# Mutating a minibinder against MoaE

Target, molybdenum cofactor biosynthesis protein MoaE from Cryptophyceae: MAEGEKREPSFDIRLVDGPVPYEPPPYDRDGGGENSFLGRTRAELHPSCGELRCLRYEAKESMAKKLLLEIAQEAAAKHGLLFVRMVHALGEVPVGEASILCQVVSAHRKETFEATAELMNKLKAKVPIWKQEVWDNGETWQDGAPIDPKA

Starting minibinder, 64 residues: MDKFSELKKKLRELLKKAFEDGITDEVEIYKMYLELAEENGFDMGDDSTKLITLFFEMYEEAKQ

In silico complex, binder last:
């Protein structure tokens, strides 16, 4: 089994206003494995605030983008990836819309599954993106806890 | 002492030492903070809003 070609990976790392549309990764003749993950806003009901209308995302943009690139570069080196895309929403993402598109391309499928999981876990653990929940009758911060991050 | 209060004290010392050592890059200091938070039993994925807010409030205070 060849160790594969040790190519320079390519990256698409962006923070965008509003929901993230799906887009396919660029074609790569050496890419036999391709995996895409979309994180969508789920319908939820709050006991006192009503139905969830949207999630609202804020970030320290330059820091978040730099950290996203770093975790992408680390994963690409570790798993031998050919392409990594991490595009995250800022602002409002209504129920049903996507806040994150995470894509990996590698020579074979196993690396895509492992790398996608690693990328999403590291995004949640390291990248400074705040999530506000906007309900019919109120707002809460991440997991329903009322925290005032601007005070 | 609860662990959040301990984290605050340690972050204050981290910021003081970083600035004394000439480390002013916010991303570098934030990464040091992530390690500190993990060492003190915090999971950034579960506590992220609270822990991220703490960092930026104290970083801005220390910078002034």
């Amino acid at each position: 089994m060849a160790e594969g070609e040790k190519r320079e990976p390519s990256f698409d790392i962006r923070l965008v206003d509003g929901p993230v549309p799906y887009e396919p990764p660029p074609y790569d003749r050496d890419g036999g494995g391709e995996n895409s993950f979309l994180g969508r806003t789920r319908a939820e009901l709050h006991p006192s605030c009503g139905e969830l209308r949207c999630l609202r995302y804020e970030a320290k943009e330059s820091m978040a983008k730099k950290l996203l690139l770093e975790i992408a570069q680390e994963a690409a080196a570790k798993h031998g990836l050919l392409f990594v895309r991490m595009v995250h929403a800022l602002g409002e993402v209504p129920v049903g819309e996507a806040s994150i598109l995470c894509q990996v391309v590698s020579a074979h499928r196993k690396e895509t599954f492992e790398a996608t999981a690693e990328l999403m876990n590291k995004l949640k653990a390291k990248v400074p993106i705040w999530k506000q929940e906007v309900w019919d009758n109120g707002e809460t911060w991440q997991d329903g806890a009322p925290i005032d991050p601007k005070a | 002492m609860d662990k959040f209060s301990e984290l605050k004290k340690k972050l204050r010392e981290l910021l003081k030492k970083a600035f004394e050592d000439g480390i002013t890059d916010e991303v570098e200091i934030y990464k040091m903070y992530l390690e500190l938070a993990e060492e003190n039993g915090f999971d950034m994925g579960d506590d992220s809003t609270k822990l991220i807010t703490l960092f930026f409030e104290m970083y801005e205070e220390a910078k002034q």

The site centred on a hydrophobic patch formed by target M63, L67, P128 and W130, bordered by charged residues including K60, E70 and K126. The binder covered it with helices 2 and 3 and the loop between them.

All structures and binding effects were computed with a model, and none was measured. Each mutant was compared with the template, the best design up to that point.

## 1. T49I+T53V

In binder helix 3, T49 lay against target W130 and W141, while T53 hydrogen-bonded to W130. The modelled interaction was essentially unchanged, and the template stayed. I49 touched both tryptophans and V53 made no lasting contact, suggesting that the hydrogen bond was dispensable.

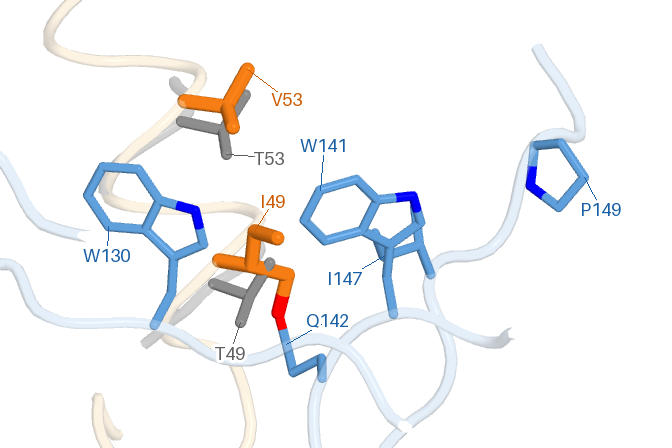
T49I and T53V near target W130 and W141, with old side chains in gray, new ones in orange and target residues in blue. The close-ups each come from a single predicted structure, whose polar contacts are dashed; the description keeps to bonds found in a majority of the models.

## 2. Y30W+K50R

Y30 in helix 2 touched target M63, L67 and P128 and hydrogen-bonded to the K126 backbone; K50 in helix 3 touched target I147. The mutant was predicted to bind more tightly and became the template.

W30 preserved the tyrosine's contacts, R50 grazed target D143, and binder E60 gained a salt bridge to target K60. The indole may cover the patch better while still donating a hydrogen bond, though neither mutation was tested alone.

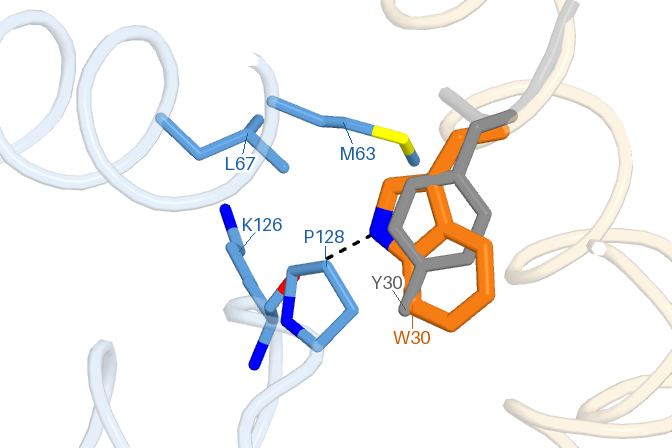
Y30W beside target M63, L67, K126 and P128.

## 3. V27Y+W30I+G45H+I52W

In helix 2, V27 touched target M63, K66 and L67, and W30 bonded to the K126 backbone. Loop residue G45 had no lasting contact, while I52 in helix 3 rested on target P128 and W130. This combination came out far behind in the prediction and was dropped.

I30 retained only target M63. Y27 hydrogen-bonded to target E70, H45 reached K124 and W52 added V127. These gains probably could not offset the missing indole, although the bulkier residues may also have fitted poorly.

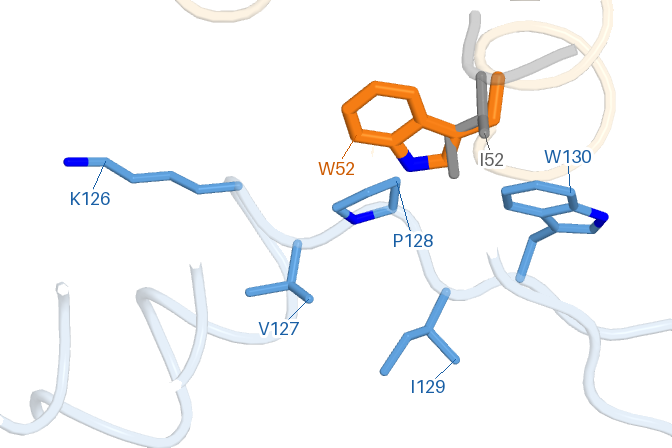
I52W with target V127, P128 and W130.

## 4. W30H+I52G

Binder W30 and I52 both met target P128, with W30 also covering M63 and L67, and I52 covering W130. Replacing them was predicted to destabilize the complex severely, so both stayed. No reliable pose emerged from which to read contacts. Shrinking both side chains presumably removed much of the buried surface, and glycine may also have loosened helix 3.

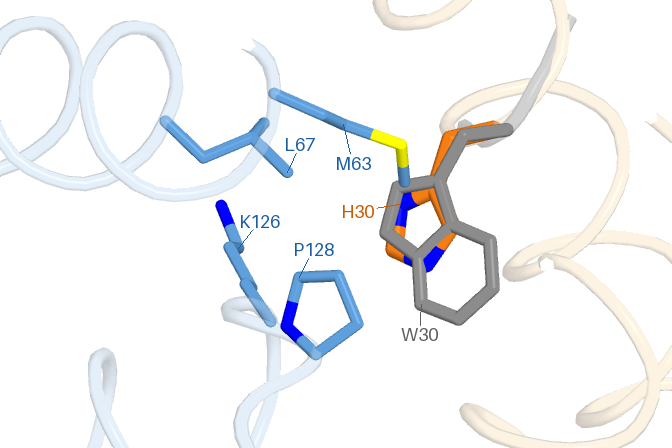
W30H near target M63, L67, K126 and P128.

## 5. L34Y+D47S+I52V+E60Y

L34 in helix 2 touched target K126, and loop residue D47 brushed target D143. In helix 3, I52 met target P128 and W130, and E60 paired with target K60. The modelled interaction became much weaker, and the template was retained.

Y34 added target A125, S47 grazed K124 and V52 kept the isoleucine's partners. Y60 replaced the salt bridge with a hydrogen bond, while binder M44 lost target A125. The missing charge pair or crowding by Y34 could have contributed.

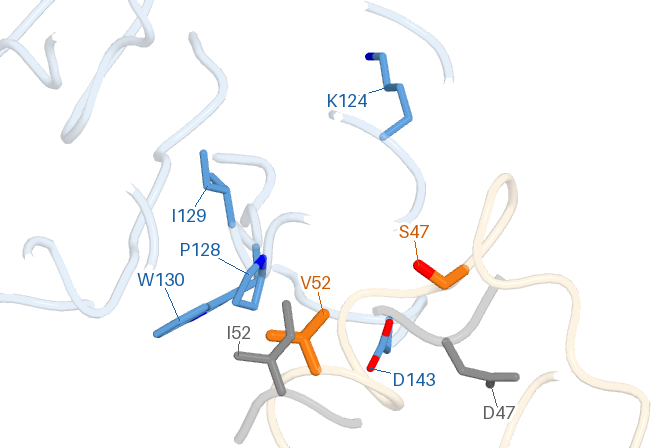
I52V and D47S with target K124, P128, W130 and D143.

## 6. K31R+D46N

K31 in helix 2 formed a salt bridge with target E70, and loop residue D46 lightly touched target D143. The prediction came out about level, leaving the template unchanged. R31 kept the bridge and N46 remained peripheral, so either positive side chain seemed to suit target E70.

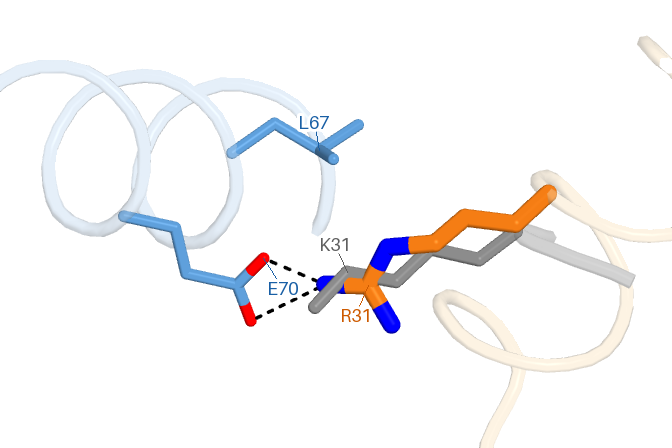
K31R beside target L67 and E70.

## 7. M44V+F56R

M44 in the loop contacted target A125, while F56 in helix 3 spanned target K60, M63, P128 and W130. Weaker binding was predicted, and the pair was discarded. V44 still reached A125, but R56 retained only W130. The likelier cause was putting a charged side chain where an aromatic ring had covered the hydrophobic patch.

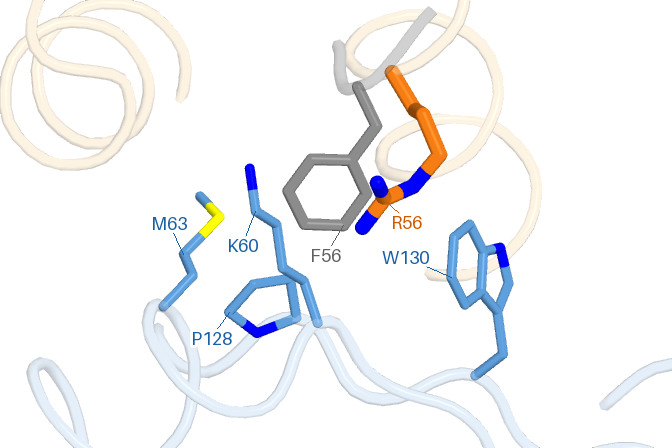
F56R among target K60, M63, P128 and W130.

## 8. V27I+D46S

Binder V27 lay against target M63, K66 and L67, while D46 skimmed target D143. These mutations were predicted to stabilize the complex and were carried forward. I27 touched M63 and K66, and S46 stayed marginal. Isoleucine offers more nonpolar surface, but the contacts did not explain the gain.

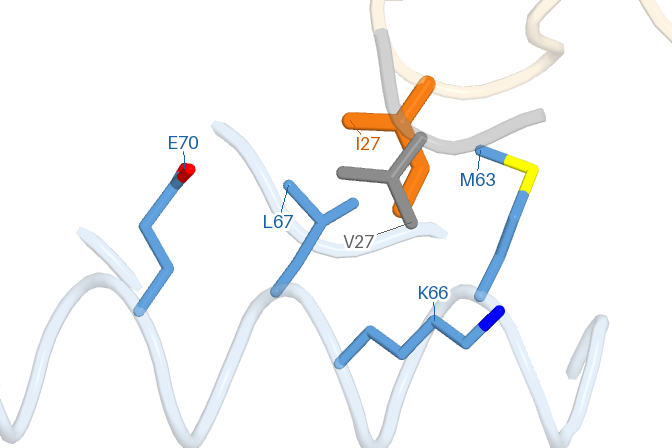
V27I with target M63, K66, L67 and E70.

## 9. E26D+W30M+K31Q+G45Y

Along helix 2, E26 touched target M63, W30 bonded to the target K126 backbone and K31 paired with target E70. G45 grazed target K124. The mutant fell far behind in the prediction and was set aside.

Its placement was too uncertain to assign contacts. Methionine cannot donate the indole's hydrogen bond and glutamine cannot form a salt bridge, so helix 2 plausibly lost its anchoring.

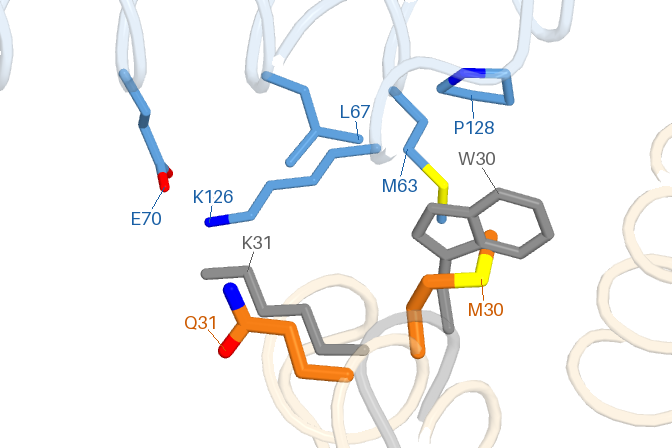
W30M and K31Q near target M63, E70, K126 and P128.

## 10. G45I+T49D

Binder G45 scarcely reached target K124, while T49 contacted target W130, W141, D143 and P146. The modelled interaction grew stronger, making this mutant the template.

The binder shifted, with I45 settling against target N121 and K124 and D49 forming a salt bridge to target K131. Added loop packing and a complementary charge could both have helped, but their contributions were not separated.

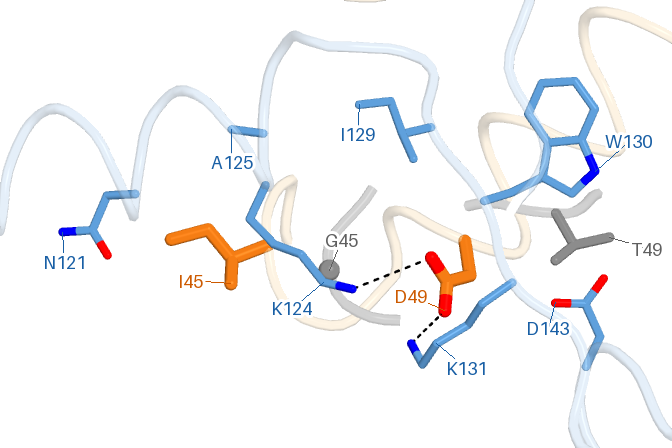
T49D and G45I with target N121, K124, W130 and K131.

## 11. I27Y+L34F

In helix 2, I27 rested on target M63 and K66, and L34 on target K126. The mutant was predicted to bind much more weakly and was not kept.

Y27 added target L67 and a hydrogen bond to E70, and F34 still touched K126, but binder D49 lost its bridge to target K131. The larger rings may have disturbed the seating of helix 3, gaining local contacts at a cost elsewhere.

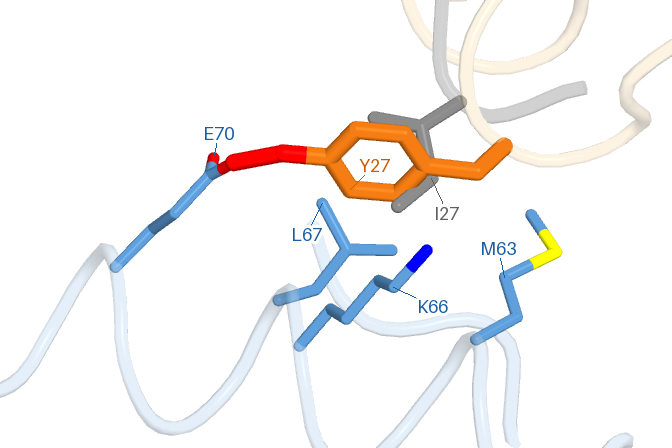
I27Y beside target M63, K66, L67 and E70.

## 12. W30I+I45Q+D49Q+R50Y

Binder W30 engaged target M63, K126 and P128, and I45 touched target N121 and K124. D49 paired with target K131, while R50 made a backbone hydrogen bond to target D143. A large destabilization was predicted, and the template stood. The complex had no dependable arrangement, perhaps because the indole, nonpolar loop packing and a charge pair were removed together.

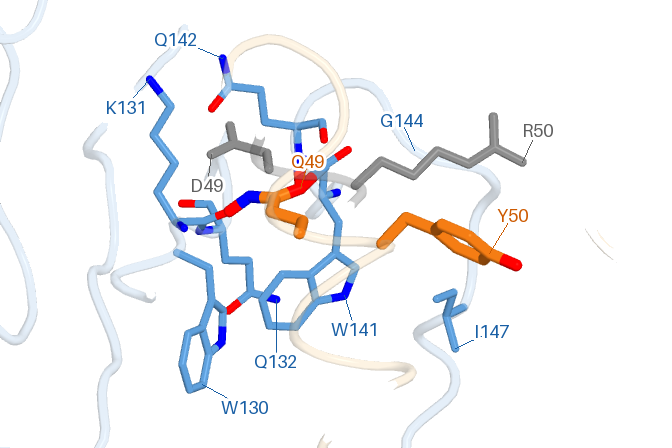
D49Q and R50Y near target W130, K131, W141 and Q142.

## 13. W30F+I45F

Binder W30 lay on target M63, K126 and P128 and bonded to the K126 backbone; I45 met target N121 and K124. With phenylalanine at both positions, the modelled interaction weakened sharply, and neither was adopted.

F30 kept target M63 and P128 but lost the hydrogen bond, while F45 added target A125. An aromatic ring alone therefore seemed insufficient at position 30, although F45 could have shared the blame.

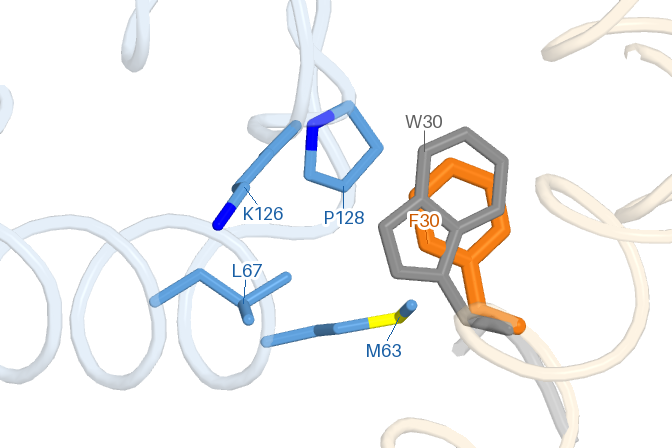
W30F with target M63, L67, K126 and P128.

## 14. W30L+I45Y+D49N+Y59E

Binder W30 bonded to the target K126 backbone, I45 touched target N121 and K124, and D49 bridged to target K131. Y59 in helix 3 had no persistent partner. The prediction put this mutant far behind, so it was dropped.

L30 lost the hydrogen bond, Y45 bonded to the target N121 backbone, and E59 remained out of contact. N49 exchanged its salt bridge for hydrogen bonds to target K131 and D143, and binder E60 lost its bridge too. The new bonds apparently could not replace the indole and charge pairs.

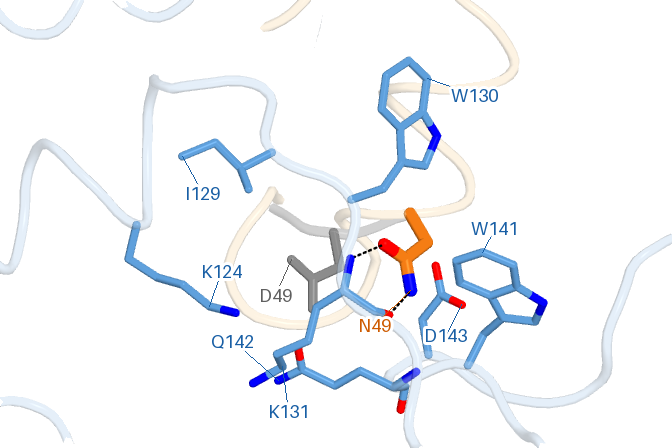
D49N among target W130, K131, W141 and D143.

## 15. K8R+Y33F+M44L+T53I

K8 in helix 1 and Y33 in helix 2 made no lasting target contact. M44 touched target A125, while T53 met target W130 and Q142 and hydrogen-bonded to D143. The mutant came out ahead in the prediction and became the template.

R8 and F33 stayed off the interface, L44 kept A125, and I53 retained only Q142. Binder R50 gained a salt bridge to target D143, and D49 bonded to the target K131 backbone. The benefit may have been indirect, through repacking, and no single mutation could be credited.

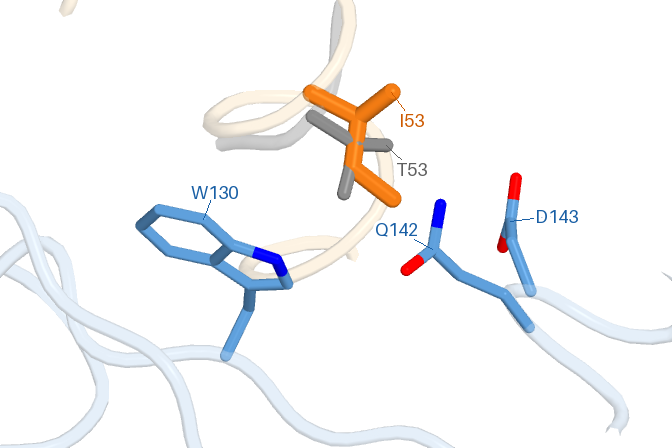
T53I beside target W130, Q142 and D143.

## 16. I52W+E60R

Binder I52 sat on target P128 and W130, and E60 paired with target K60. The mutations were predicted to destabilize the complex and were rejected.

W52 spread onto target A125 and K126 and bonded to the V127 backbone, while R60 lost contact. Reversing the charge opposite a lysine probably hurt, though the tryptophan may also have been too bulky.

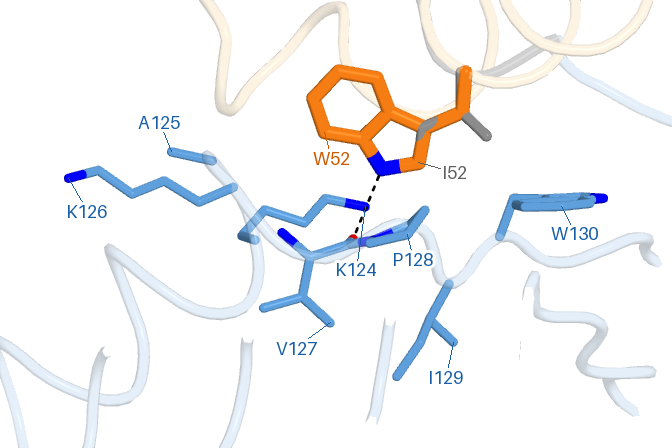
I52W with target A125, K126, V127, P128 and W130.

## The best design and what the predictions favored

Final sequence: MDKFSELRKKLRELLKKAFEDGITDEIEIWKMFLELAEENGFDLISDSDRLIILFFEMYEEAKQ

Mutant 15 was best overall and was predicted to bind far more tightly than the starting design, with a confidently modelled interface. It carried K8R+V27I+Y30W+Y33F+M44L+G45I+D46S+T49D+K50R+T53I.

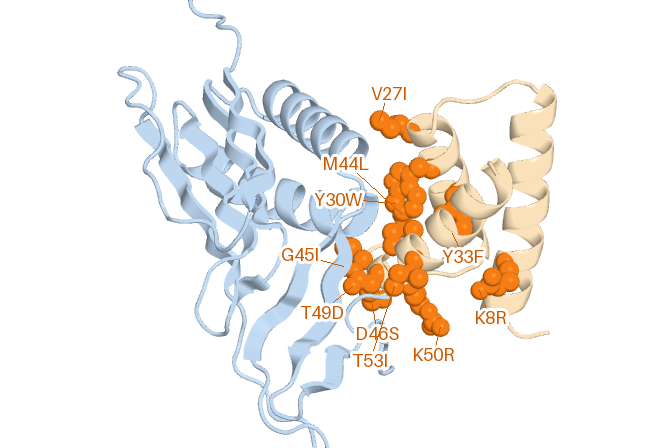
The final complex, with the target in pale blue, the binder in pale orange and side chains that differ from the start as orange spheres.

The predictions favored a hydrophobic centre, with binder W30, I52 and F56 covering target M63, P128 and W130. Position 30 appeared to need a large ring able to donate a hydrogen bond to the target K126 backbone, as tryptophan and tyrosine did. Aliphatic residues suited the surroundings: I27 against target M63 and K66, L34 against target K126, and L44 and I45 along the target helix bearing N121 and A125.

At the rim, the predictions favored complementary charges: lysine or arginine at 31 for target E70, aspartate at 49 for target K124 and K131, arginine at 50 for target D143, and glutamate at 60 for target K60. Position 53 did not need a polar side chain.

Changes to avoid, all inferred from combined mutations, were removing the large hydrogen-bonding ring at 30, placing aromatics at 27, 34 or 45, shrinking or enlarging I52, putting arginine at 56, and giving up the negative charge at 49 or 60.